# Varying a minibinder against a YkuS family protein

The target is a YkuS family protein from Bacillota.

Target sequence: MEKVIAVENNLTPIKEYLEARGCLVVDIGSGWNIPVDAVVISGLDKNLMGMQDIVTVAPVIEARGKTPEEVWDSISR

Starting minibinder: HILRRALRRLFRGIIEGTQRYKDRRFERLQREYKQGKMGEREFERRLRALQREMYRDFVPIVALYRALAPIAREIDRRNQ

Modelled complex:
């Protein structure tokens, strides 16, 4: 399935892996209101962590401690 | 995969360009709140309104991508 995934800009290996799986990868931006299938963040940016409580309806996946494959497994479940 | 990749690049560009414009509005709103120009209730009201506007603007863009992507995949598959 053609998934649309928002990924924090500094997570280059994860962005590349998800693109290789056929995903449309976009930047999160400051709004978090893109109708995506999932949101992937590092878990280190407190501003982004605070926004997830306010705005997103998509699953949020923290990449800290995960390989790109583990992130993909969480999305594709 | 040639057509799928091109479609993804096109839609990524459209979505990210729109995001940058809308991000400036969000940053302006945050700055005004931090400067004391509005109270917390007004800030939250305006923030939620901006969020709904952003979501509404992206819905047709993502819907169009989702409609075209299976077609592009089928064309690529038949050309493999």
């Amino acid at each position: 399935m053609e998934k649309v995934i928002a990924v924090e800009n500094n997570l280059t290996p994860i962005k590349e892996y998800l693109e290789a799986r056929g995903c449309l990868v976009v930047d999160i931006g400051s709004g978090w209101n893109i109708p995506v299938d999932a949101v992937v963040i590092s878990g280190l940016d407190k501003n982004l962590m605070g926004m997830q409580d306010i705005v997103t309806v998509a699953p949020v996946i923290e990449a800290r401690g995960k390989t790109p494959e583990e992130v993909w497994d969480s999305i594709s479940r | 995969h040639i057509l799928r990749r091109a479609l993804r690049r096109l839609f990524r560009g459209i979505i990210e360009g729109t995001q940058r414009y809308k991000d400036r509005r969000f940053e302006r709103l945050q700055r005004e709140y931090k400067q004391g120009k509005m109270g917390e209730r007004e800030f939250e009201r305006r923030l939620r309104a901006l969020q709904r506007e952003m979501y509404r603007d992206f819905v047709p863009i993502v819907a169009l991508y989702r409609a075209l992507a299976p077609i592009a995949r089928e064309i690529d598959r038949r050309n493999q």

Every structure and outcome here is a computed prediction, with no binding measurements behind it.

## Polar contacts along both helices

The first trial changes binder Q to K at position 19 and is predicted to be tolerated. In the first helix, glutamine hydrogen-bonds to the backbone of target D27 and I28 and rests against I34. Lysine keeps only the D27 bond, apparently at little cost. A mutation is carried forward only if it improves on the baseline, the best design so far, so the starting sequence stays.

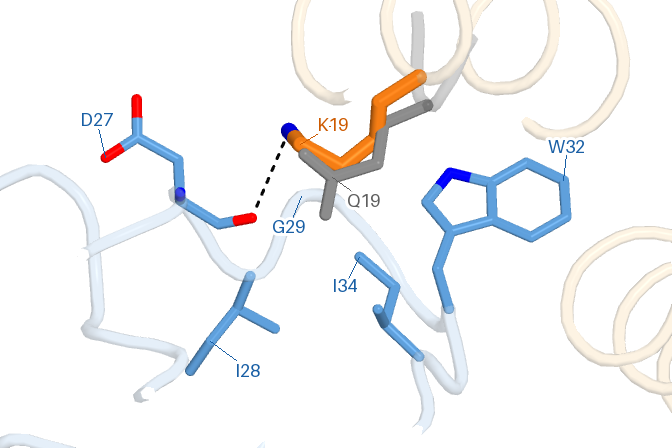
Q to K at position 19, with the old side chain in gray, the new one in orange, and target residues including D27, I28 and I34 in blue. Only one of the repeated predictions is pictured each time, with dashes for its possible hydrogen bonds; the text counts only contacts that most of the models share.

Changing Q to L at position 51, in the second helix, is also predicted to be tolerated. Glutamine lies against target N33 and V55, whereas the leucine variant makes a backbone hydrogen bond to N33. Neither arrangement is clearly preferred, and Q51 remains.

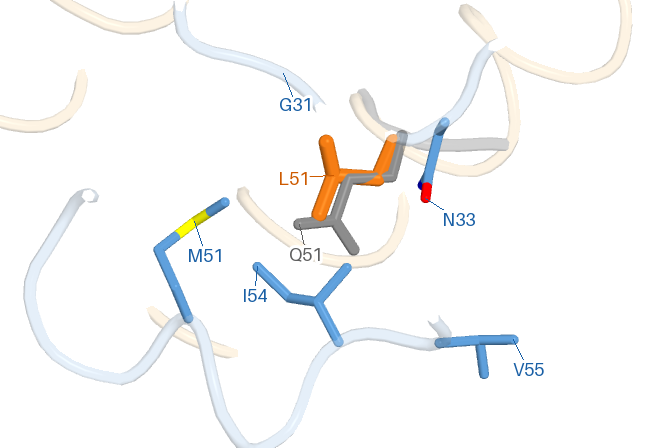
Q to L at position 51, near target N33 and V55.

Farther along that helix, R to M at position 73 is predicted to be neutral. A salt bridge to target E2 dwindles to a glancing contact, and binder R12 ends up near the similarly charged target K15. The bridge seems dispensable, but removing it gains nothing.

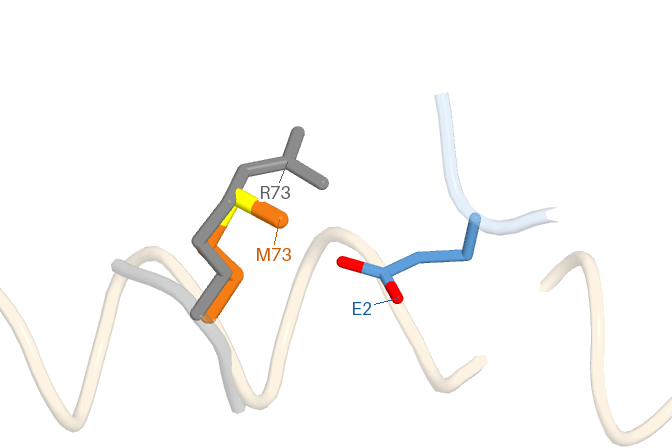
R to M at position 73, beside target E2.

## The first helix against the target's loop and strand

The mutation of F to L at position 26 is predicted to be advantageous. Phenylalanine contacts target S30 and M51, while leucine settles against W32, a tryptophan in a target loop. Binder M54, on the second helix, gains contact with W32 too. The smaller, branched side chain may let both helices gather around this broad, largely nonpolar ring. L26 joins the baseline.

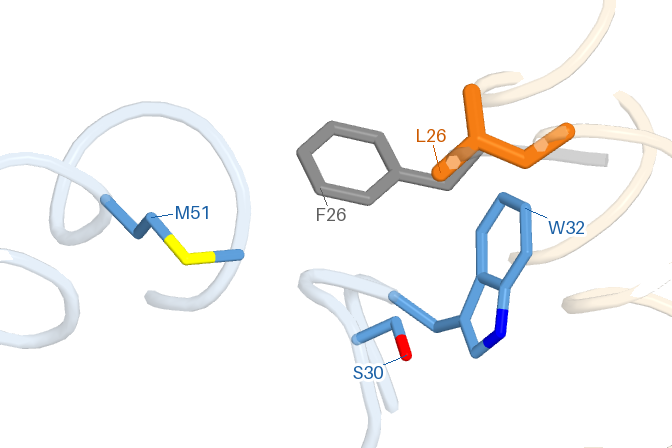
F to L at position 26, with target S30, W32 and M51.

On this new baseline, E to A at position 16 is predicted to be tolerated. Alanine cannot reproduce glutamate's hydrogen bond to the target D27 backbone and finds no lasting contact. Binder Q19 also loses its bond to target I28. These bonds appear to contribute little overall, perhaps because water can replace them. The baseline keeps E16.

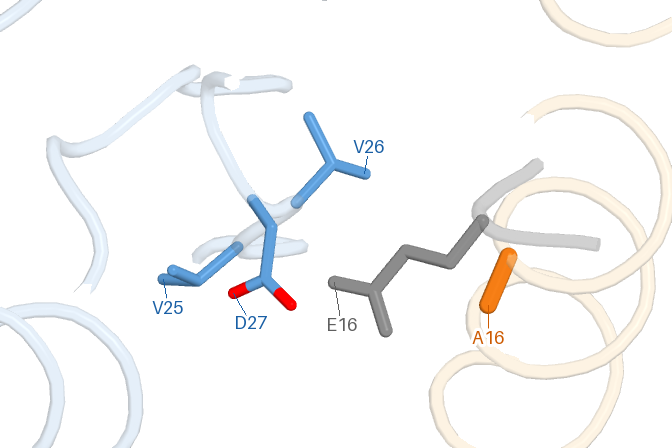
E to A at position 16, alongside target V25, V26 and D27.

A trial of R to K at position 12 is likewise predicted to be tolerated. Arginine's salt bridge to E19, on a target helix, gives way to a hydrogen bond with the backbone of V25, on a target strand. Lysine preserves the positive charge and finds a polar partner, which may explain the even trade. R12 stays.

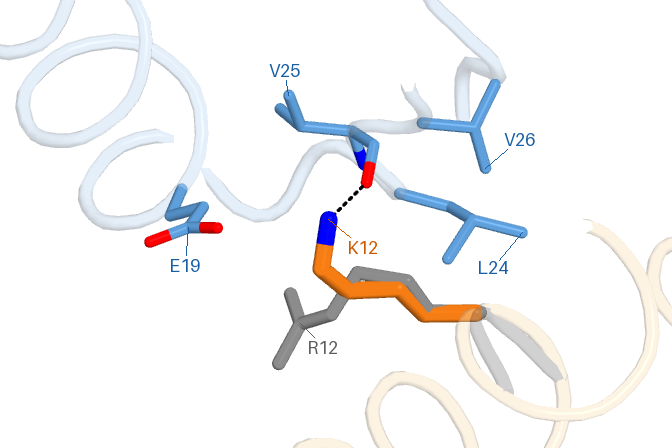
R to K at position 12, with target E19 and V25.

Changing R to L at position 12 is predicted to be damaging. Leucine makes nonpolar contact with target L24 and V26 but forfeits the E19 salt bridge. The bonds from binder E16 to target D27 and binder Q19 to target I28 also disappear, although losing them was harmless earlier. The likelier cause is the missing charge or hydrogen-bond donor, which arginine and lysine both supply. The mutation is dropped.

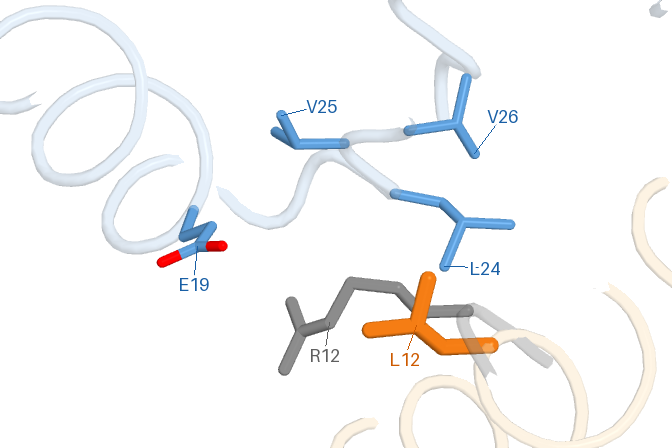
R to L at position 12, with target E19, L24 and V26.

The charge reversal of D to K at position 23 is predicted to be damaging as well. In the baseline, aspartate hydrogen-bonds to target S30 and W32. The longer lysine only grazes S30, and binder M54 loses contact with W32. A short hydrogen-bond acceptor may help position this loop, so D23 is retained.

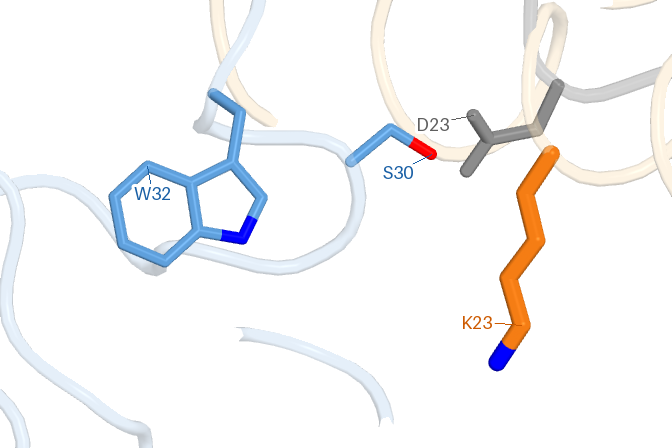
D to K at position 23, facing target S30 and W32.

Near the start of the helix, R to N at position 8 is predicted to be tolerated. Arginine lies across target G22 and L24. Asparagine keeps the L24 contact and hydrogen-bonds to the backbone of G22 and C23, while binder E16 meets target V26. The added bonds bring no clear benefit, leaving the baseline unchanged.

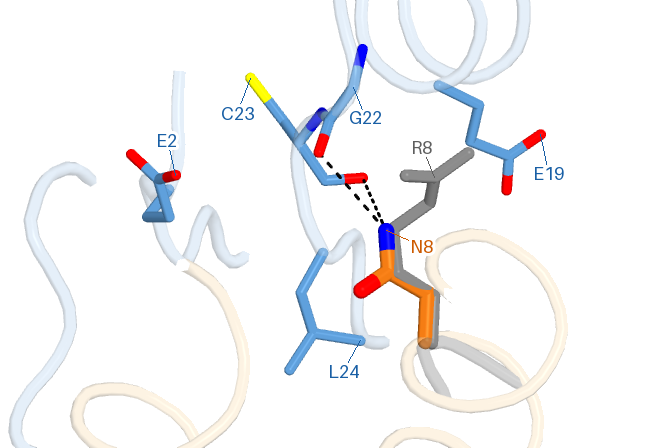
R to N at position 8, near target G22, C23 and L24.

The mutation of R to Y at position 8 is predicted to be severely damaging. Tyrosine touches target L24 and E19 and hydrogen-bonds to the latter, while binder E16 loses its bond to target D27. These contacts do not explain so large a penalty. Possibly a rigid ring fits poorly where flexible arginine and small asparagine both sit comfortably. R8 remains.

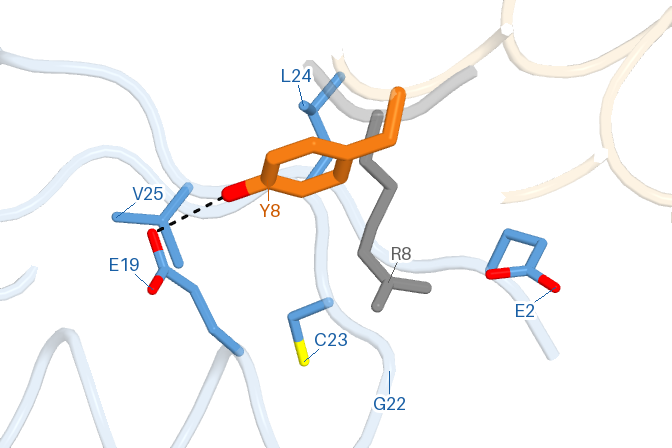
R to Y at position 8, near target E19 and L24.

Switching D to M at position 23 is predicted to be damaging. Methionine leans on target S30 without replacing aspartate's hydrogen bonds. Binder Q19 loses its bonds to target D27 and I28, and binder M54 again parts from target W32. Since both positive and neutral replacements fare worse, aspartate's short reach and polar bonding probably matter. It stays in the baseline.

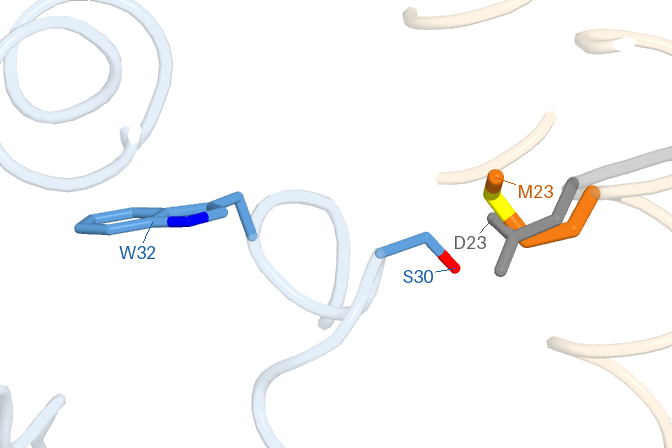
D to M at position 23, facing target S30 and W32.

## Both helices around the target's loop

In the second helix, V to I at position 62 is predicted to be tolerated. Valine sits against target P35, and the slightly larger isoleucine reaches target V4 as well. This nonpolar patch seems to have room for the extra carbon without rewarding it, so V62 is kept.

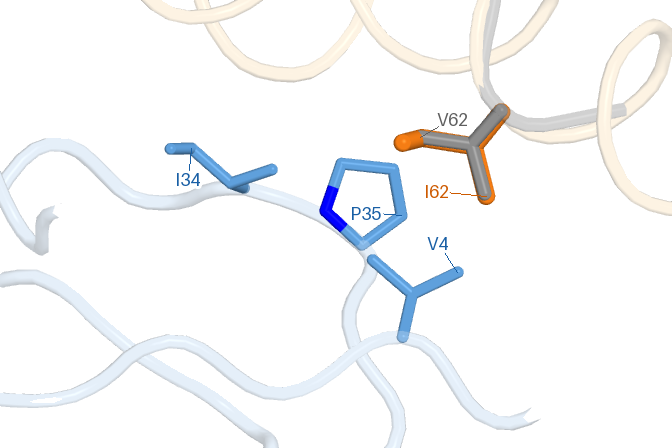
V to I at position 62, beside target V4 and P35.

Shortening M to A at position 54 is predicted to be advantageous. Alanine still touches target W32, as methionine does. Binder F58 now reaches that ring too, and binder R66 gains a hydrogen bond to the target P35 backbone, though binder Y55 loses contact with target I34. Removing bulk plausibly lets neighboring side chains fit the loop better. The baseline now carries both L26 and A54.

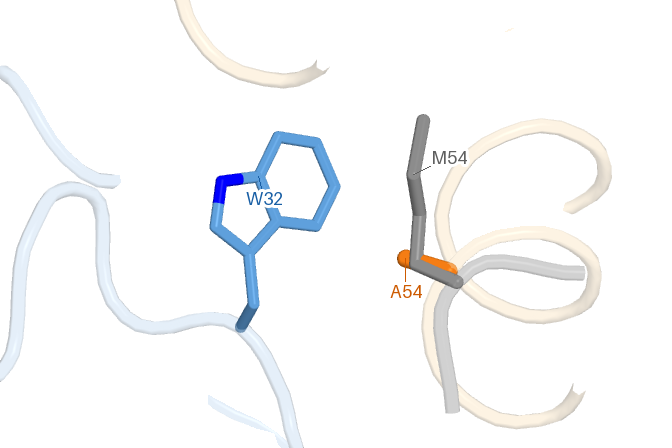
M to A at position 54, next to target W32.

Back on the first helix, K to Y at position 22 is predicted to be neutral. Both side chains lie against target W32, suggesting that lysine's carbon chain serves about as well as an aromatic ring. The bond from binder E16 to target D27 is lost, and the mutation is not adopted.

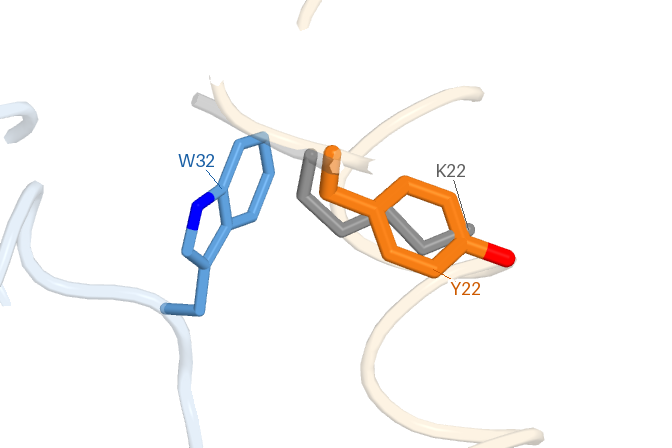
K to Y at position 22, next to target W32.

A trial of Y to T at position 55 is predicted to be tolerated. Tyrosine spans target N33 and P35, while the smaller threonine reaches only N33. The ring's contact with proline looks optional, but with no improvement, Y55 stays.

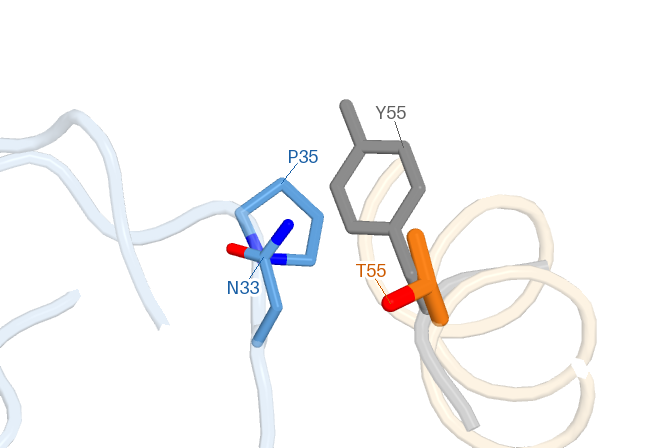
Y to T at position 55, with target N33 and P35.

Changing L to Y at position 47 is predicted to be tolerated too. Leucine only brushes target Q52, and tyrosine has similarly faint contact with target S30. Binder Q51 gains hydrogen bonds to the backbone of target G31 and N33 and meets W32, while binder F58 leaves that ring. The gains and loss may cancel, and the baseline holds.

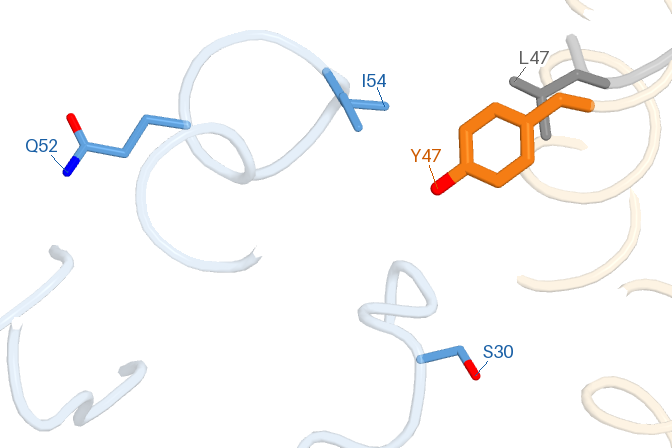
L to Y at position 47, with target S30 and Q52.

## The whole interface

The best design combines F to L at position 26 with M to A at position 54, and it is predicted to be far better than the starting minibinder.

Final sequence: HILRRALRRLFRGIIEGTQRYKDRRLERLQREYKQGKMGEREFERRLRALQREAYRDFVPIVALYRALAPIAREIDRRNQ

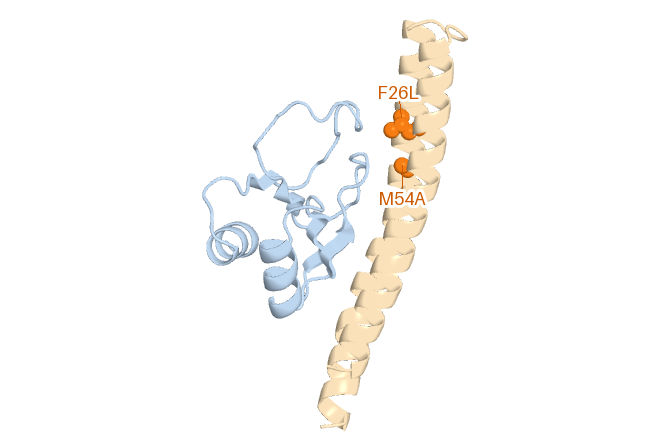
The final complex, with the target in pale blue, the binder in pale orange and the side chains that differ from the start as orange spheres.

The predictions favor a binder that fits closely around target W32. Binder Q19, K22, L26, L50, A54 and F58 all contact this ring, and smaller nonpolar side chains are preferred at two of these sites: leucine over phenylalanine at 26, and alanine over methionine at 54. Position 23 favors aspartate, which hydrogen-bonds to target S30 and W32.

Along the target strand, binder position 12 favors a positive side chain, and position 8 accepts arginine or asparagine. Binder I15, Y65 and R66 also make modelled contacts, though no trial tests their importance. Positions 16, 19, 22, 47, 51, 55, 62 and 73 each tolerate the one replacement tried.

The predictions argue against lysine or methionine at 23, leucine at 12 and especially tyrosine at 8. Extra contacts alone are a poor guide on this target, where the predicted gains come from trimming side chains around its tryptophan.